# Fitting a nanobody to a Hymenobacter VapC toxin

The starting design is a nanobody that rests its CDR2 and CDR3 loops on a largely helical, hydrophobic patch of its target, a type II toxin-antitoxin system VapC family toxin from Hymenobacter.

Target: MRALLDTNIIIEFWKKNPLMLRHLQVFVPNGFIISAATEAELIVGALNRADLQKIRQDLQLLEVLPLTPAISQLTSDLLVKYTLSHCLSFTDALIAATALHHRLPLFTLNRKDFHYIAGL

Starting nanobody: QVQLQESGGGLVQPGGSLTLSCAASGYTGSIATMGWFRQAPGKENEGVAAILIIYGITTYADSVKGRFTISRDNAKDTVYLRMNSLKPEDTAIYYCASYKKLTFRESKADYWGQGTQVTVSS

Backbone model:
Amino acid sequence: MRALLDTNIIIEFWKKNPLMLRHLQVFVPNGFIISAATEAELIVGALNRADLQKIRQDLQLLEVLPLTPAISQLTSDLLVKYTLSHCLSFTDALIAATALHHRLPLFTLNRKDFHYIAGL
Amino acid sequence: QVQLQESGGGLVQPGGSLTLSCAASGYTGSIATMGWFRQAPGKENEGVAAILIIYGITTYADSVKGRFTISRDNAKDTVYLRMNSLKPEDTAIYYCASYKKLTFRESKADYWGQGTQVTVSS
Repeated sequence: MRALLDTNIIIEFWKKNPLMLRHLQVFVPNGFIISAATEAELIVGALNRADLQKIRQDLQLLEVLPLTPAISQLTSDLLVKYTLSHCLSFTDALIAATALHHRLPLFTLNRKDFHYIAGL
Repeated sequence: QVQLQESGGGLVQPGGSLTLSCAASGYTGSIATMGWFRQAPGKENEGVAAILIIYGITTYADSVKGRFTISRDNAKDTVYLRMNSLKPEDTAIYYCASYKKLTFRESKADYWGQGTQVTVSS
């Protein structure tokens, strides 16, 4: 199964949460895929230089889908449509736009933050 | 560079068991995933089982779930495939593969073993 994993999924994976490890088994065949927005959130969350180096090493094991002009436009379109009605954040819009652009389902702990987005 | 050596193949009767080993050598600290593929005569290569080395997460083909178990030793350099309740359709050459990333996609394998033959016949 191939899906875009959101930031909280990766955080729980890195903690080796037993339930998360069990849920992620289905994605092993195709690898673990994240957006550039998730990569940035994980880097920004570093506590110190040693933590940053470990985060960078762990990120090398994942597939990161880059931002593109098309994803940037779709992010803007999603924000126009949903920021006032559903409080869609910039980061969530980037993640959703990446999933929509690549026609990937989104695997998330926060389904309420994304379920209203058409085509997602 | 990583080298992979399979062992433990052979001839077994239906319902029997075998355990395959894949020993890794070289720069084994770079290994994130190890797994097994198989190729039966006239068939495409099939992913059988994989393990993410650091995380212990395993995955199995539907055709082998409940019958096969992938594991590794504590030294992290050898993985095993314990195959129980073997069927004639399990007959194939079994290949070990290793990955620098957390994936089991065939096209992304970084290193391959030479293969070991498993034959299940009455």

Every structure and binding change here is computed, not measured. Numbering runs sequentially along each chain, not by an antibody scheme.

From CDR2, Leu52, Tyr55, Ile57 and Thr59 cover the target's Phe13, Lys16, Leu21, Gln25, Val28, Pro29 and Phe32. From CDR3, Leu102 lies against the target's Phe13, Phe32 and Leu61, and joins its neighbours Lys101, Phe104 and Arg105 in hydrogen bonding to the target's backbone. Each round alters the template, the best nanobody so far.

## 1. L52I/I57L/T103P

What comes of L52I/I57L/T103P? The variant ranks far lower and cannot be placed reliably on the target. In the template, Leu52 meets the target's Val28 and Phe32, Ile57 meets its Phe13, Leu21 and Gln25, and Thr103 only grazes it. Proline might distort CDR3, but the swaps cannot be judged separately.

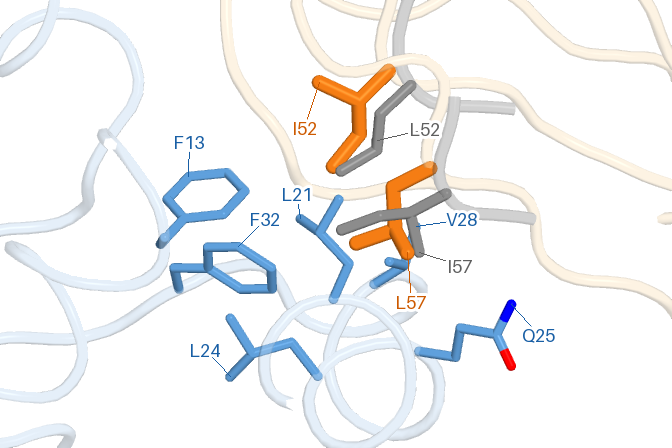
I57L and L52I near target Phe13, Leu21, Val28 and Phe32, with old side chains gray, new ones orange and target residues blue. Only one of the repeated predictions is pictured each time, with dashes for its possible hydrogen bonds; the text follows the consensus of the predictions, so the two can differ.

## 2. Y55G

How does removing a CDR2 ring through Y55G play out? The ranking is essentially unchanged, and the template stays. Tyr55 leans on the target's Phe13 and Lys16, whereas glycine merely skims the surface. The binder's Ile54 now reaches target Phe13 and Leu61, which may compensate.

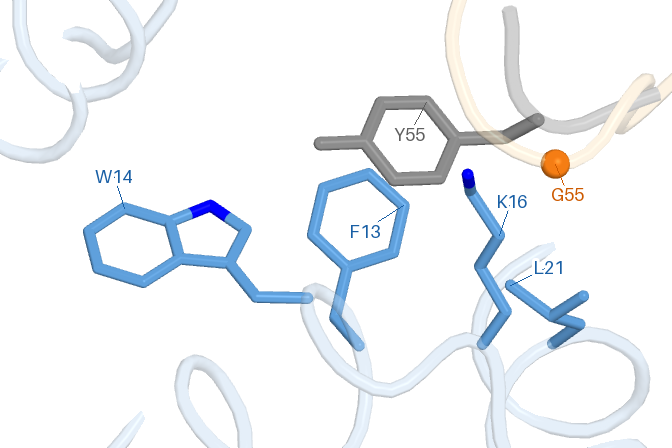
Y55G beside target Phe13, Trp14, Lys16 and Leu21.

## 3. I57V

What happens when I57V trims a carbon from CDR2? The result is expected to be a stronger binder and becomes the template. Valine keeps the target's Leu21 and Gln25 but lets go of Phe13. A lost contact hardly explains a gain, though the shorter side chain may fit more easily.

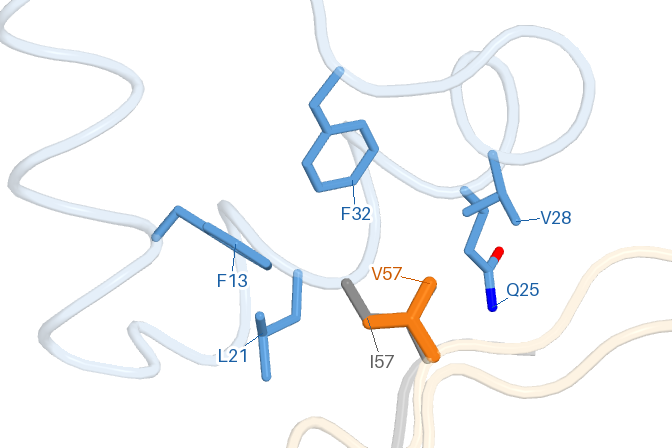
I57V beside target Phe13, Leu21 and Gln25.

## 4. L52I

How does L52I fare alone? It ranks far lower. Both side chains touch the target's Val28 and Phe32, so the contacts offer no explanation. Isoleucine branches nearer the backbone, which may be awkward in this template's surroundings.

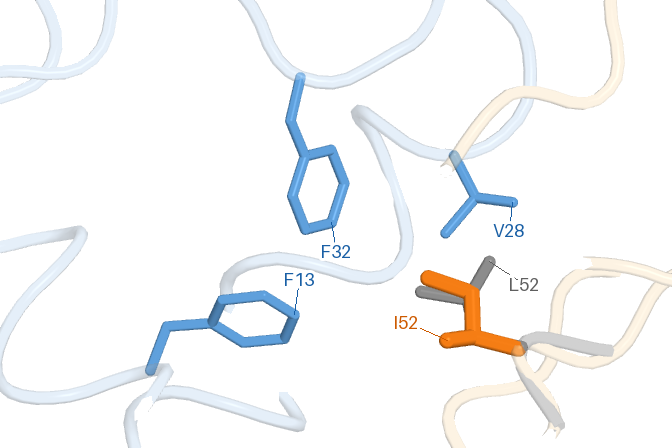
L52I near target Phe13, Val28 and Phe32.

## 5. Y55L/L102V/F104E

Where does Y55L/L102V/F104E lead? To an expected much weaker binder, with no dependable placement. In this template, Tyr55 covers the target's Phe13, Trp14, Lys16 and Leu21, Leu102 its Phe13, Phe32 and Leu61, and Phe104 its Val28 and Pro29. Smaller side chains and a new charge probably suit this oily surface poorly.

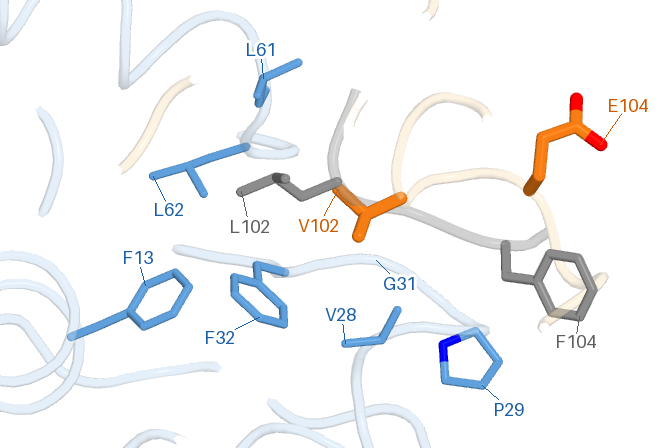
L102V and F104E near target Phe13, Val28, Pro29, Phe32 and Leu61.

## 6. E106S

Does E106S, in CDR3, make a difference? Yes, the design ranks lower. Neither glutamate nor serine touches the target consistently, so any cause is presumably indirect, perhaps loop shape or overall charge.

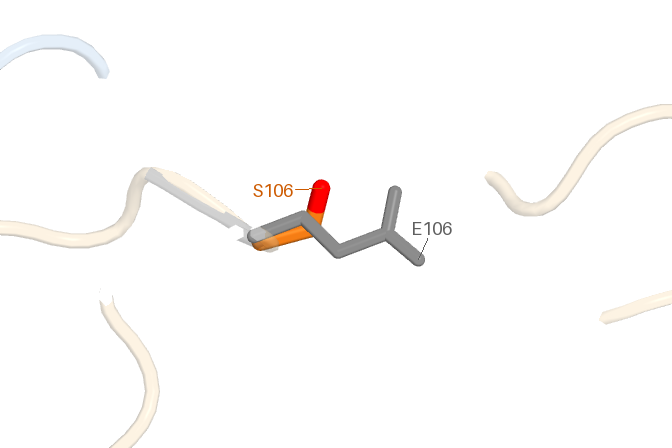
E106S, with no target residue near enough to draw.

## 7. Y55R/L102G/F104I

What about Y55R/L102G/F104I? This is expected to be a much weaker binder, and its position on the target is uncertain. Glycine leaves nothing to set against the target's Phe32 and Leu61, isoleucine removes the ring from its Val28 and Pro29, and arginine could repel its Lys16. Any of these may contribute.

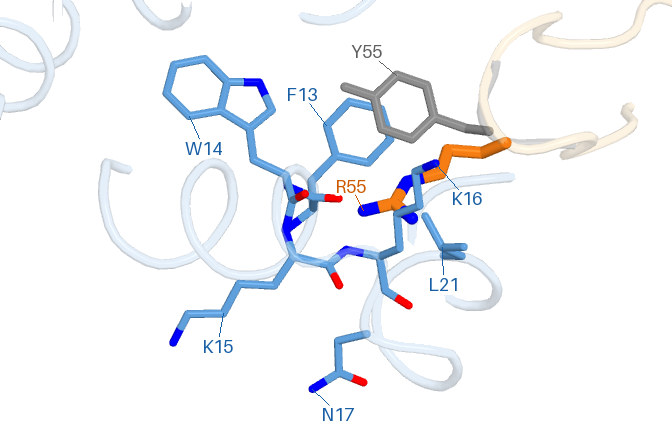
Y55R, laid onto the earlier design's pose, near target Phe13, Trp14, Lys16 and Leu21.

## 8. L52I/L102Y/A109V

How does L52I/L102Y/A109V compare? It ranks higher, and all three swaps enter the template. Tyr102 keeps leucine's packing and its backbone hydrogen bonds to the target's Phe32 and Leu61, while extending to Leu62. The binder's Ala32 also settles against target Leu61. Ile52 retains its partners, and Val109 in CDR3, like alanine, makes no lasting contact.

The larger ring is a plausible contributor, but nothing isolates it. Since L52I alone ranks far lower, a swap evidently has to be judged with its companions.

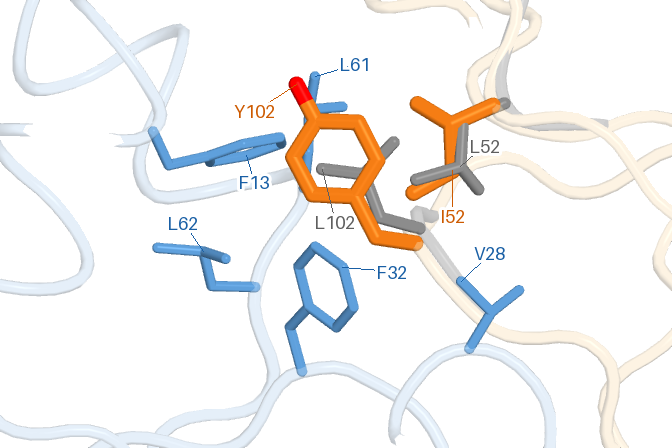
L102Y and L52I among target Phe13, Val28, Phe32, Leu61 and Leu62.

## 9. K100F/K101H/R105Y

What if K100F/K101H/R105Y trades CDR3's basic side chains for rings? The variant ranks far lower, without a trustworthy binding arrangement. In the template, Lys100 brushes the target's Leu61, Lys101 hydrogen bonds to its backbone at Gln60 and Leu62, and Arg105 lies along its Asn30. Rigid rings may be unable to copy that flexible reach.

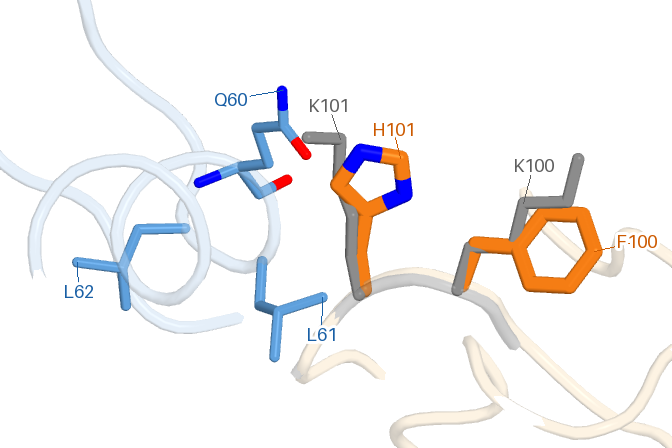
K101H and K100F near target Gln60, Leu61 and Leu62.

## 10. Y55S/V57W/Y102F

Which way does Y55S/V57W/Y102F move the design? Far lower in the ranking, with no convincing fit. Serine gives up the ring lying over the target's Phe13 and Trp14, and phenylalanine drops Tyr102's hydroxyl. Tryptophan may also crowd the target's Leu21 and Gln25, where valine fits.

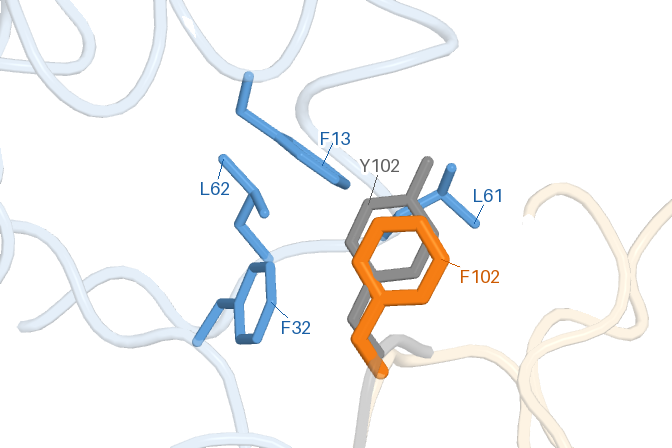
Y102F near target Phe13, Phe32, Leu61 and Leu62.

## 11. K101W/Y102F/R105Q

And K101W/Y102F/R105Q? It is expected to be a weaker binder. Phe102 preserves tyrosine's contacts, and Gln105 adds a hydrogen bond to the backbone of target Asn30. However, Trp101 shifts onto the target's Leu62 and Glu63, losing lysine's hydrogen bonds, and the binder's Ala32 leaves target Leu61. Those losses may outweigh the gains.

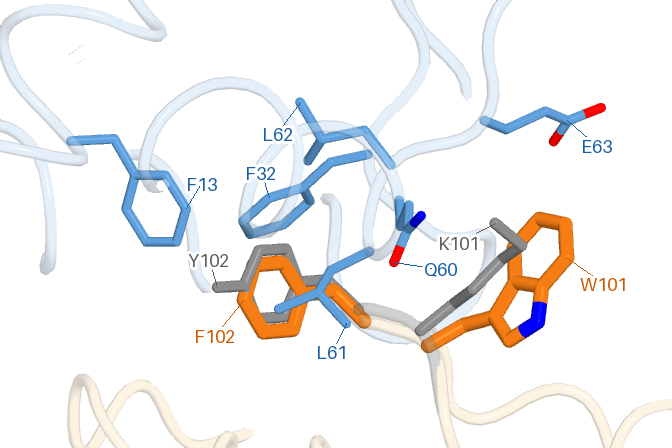
Y102F and K101W near target Phe32, Gln60, Leu61, Leu62 and Glu63.

## 12. G29S/I54Q/S107D

What does G29S/I54Q/S107D, one swap per CDR, do? It ranks higher and becomes the template. Binder positions 29 and 107 have no stable target contact before or after, and Gln54, like isoleucine, only grazes target Lys16. The binder's Arg105 no longer sits near the target's Arg2, so reduced repulsion might help, but the swapped residues' own contacts explain little.

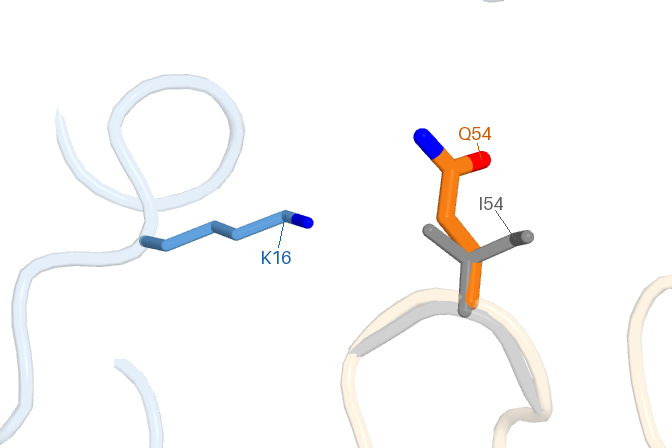
I54Q beside target Lys16.

## 13. A32V/T59V/K101Y

How does A32V/T59V/K101Y turn out? A much weaker binder is expected. Val32 in CDR1 still meets the target's Leu61, and Val59 its Val28 and Pro29. Tyr101 rests on target Gln60 and Leu61 but lacks lysine's hydrogen bond to the Gln60 backbone. That loss echoes round 11, though added bulk or threonine's missing hydroxyl could also matter.

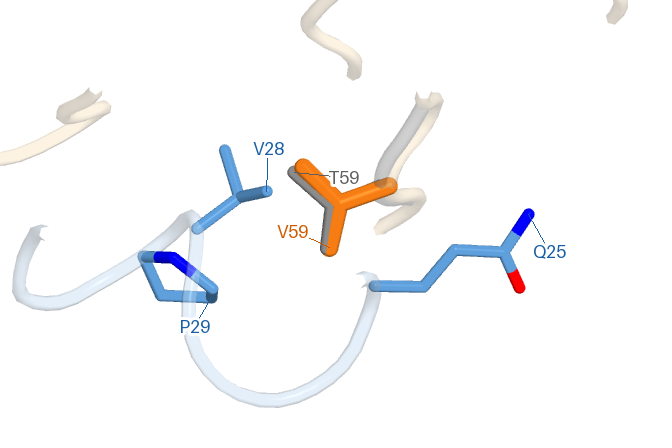
T59V near target Gln25, Val28 and Pro29.

## 14. Q54L/Y55N/T103V

Where does Q54L/Y55N/T103V land? It ranks far lower. Leu54's backbone gains a hydrogen bond to target Lys16, and Asn55 bonds to the target's Phe13 backbone while losing Trp14. Val103 presses on target Gly31, but the binder's Phe104 stops packing against target Val28 and Pro29, and the backbone bond to Pro29 passes from Arg105 to Phe104. New hydrogen bonds apparently cannot repay the lost hydrophobic cover.

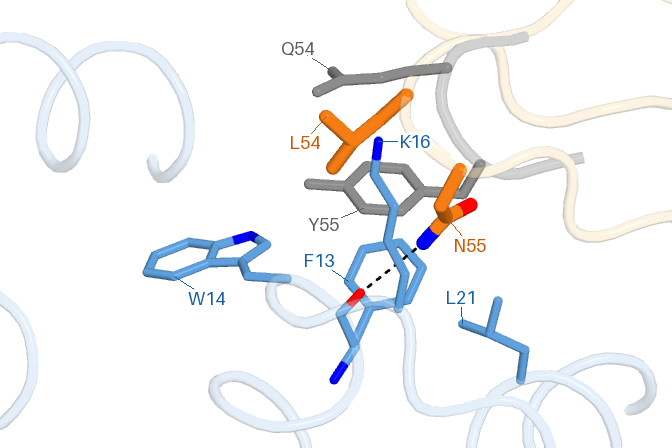
Y55N and Q54L near target Phe13, Trp14, Lys16 and Leu21.

## 15. V57Y

What does V57Y do by itself? It yields an expected much weaker binder with no reliable docking position. Valine sits against Leu21 and Gln25 on a target helix, where a ring probably lacks room. That reading also fits the isoleucine and tryptophan variants.

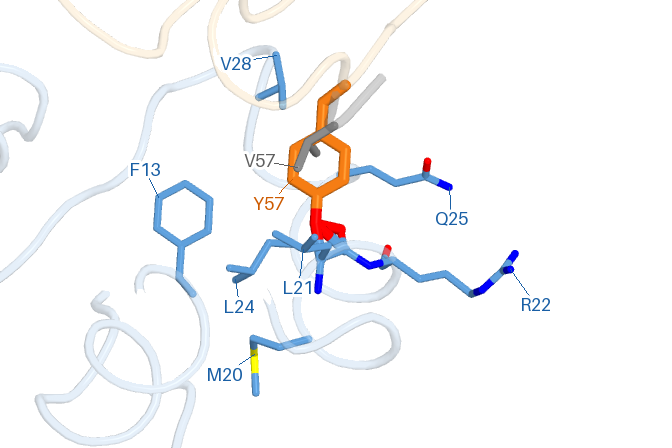
V57Y near target Leu21, Leu24, Gln25 and Val28.

## 16. I52F/Y55Q/T103H

What follows from I52F/Y55Q/T103H? The design ranks far lower. Phe52 adds contact with target Phe13, Gln55 keeps only that residue, and His103 remains peripheral. Tyr102 loses the target's Phe32, Phe104 loses its packing on target Val28 and Pro29, and the binder's Lys76 approaches the like-charged target Lys16. Together the swaps seem to unseat CDR3.

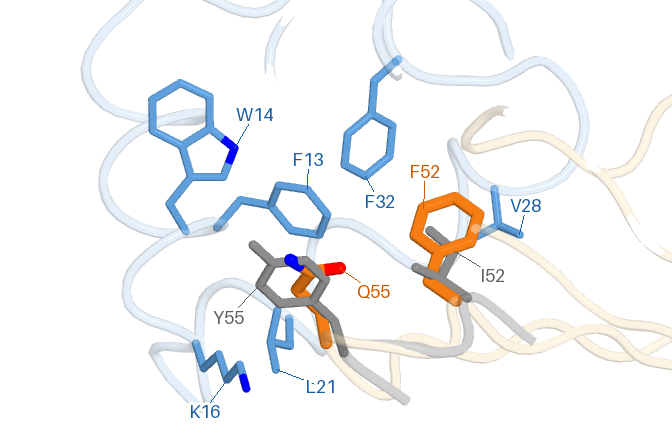
Y55Q and I52F near target Phe13, Trp14, Lys16, Val28 and Phe32.

## What this target wants

The best design is the round 12 template, carrying G29S/L52I/I54Q/I57V/L102Y/S107D/A109V. It ranks far higher than the start, and its interface is predicted with confidence.

Final nanobody: QVQLQESGGGLVQPGGSLTLSCAASGYTSSIATMGWFRQAPGKENEGVAAIIIQYGVTTYADSVKGRFTISRDNAKDTVYLRMNSLKPEDTAIYYCASYKKYTFREDKVDYWGQGTQVTVSS

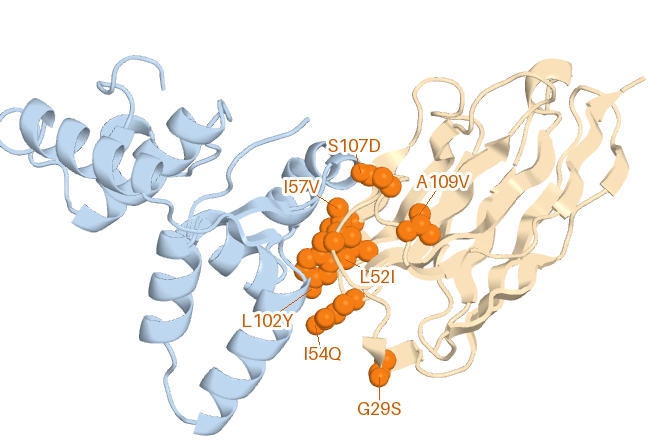
The whole final complex, with the target pale blue, the binder pale orange and side chains that differ from the start as orange spheres.

The predictions favor hydrophobic cover secured by hydrogen bonds to the target's backbone. In CDR3, that means a large side chain such as Tyr102 against the target's Phe13, Phe32, Leu61 and Leu62, Phe104 over its Val28 and Pro29, Lys101 bonding to its Gln60, and Arg105 along its Asn30. These preferences rest on combined swaps.

In CDR2, they favor compact Val57, with Thr59 retained and an aliphatic residue at 52 whose best shape seems to depend on context. Tyr55 covers a broad area, although glycine ranks similarly in the starting design, where Ile54 can step in. They disfavor rings at binder positions 57 and 101, combinations that shrink Leu102 or displace Phe104, and serine in place of Glu106, even though that residue has no steady contact with the target.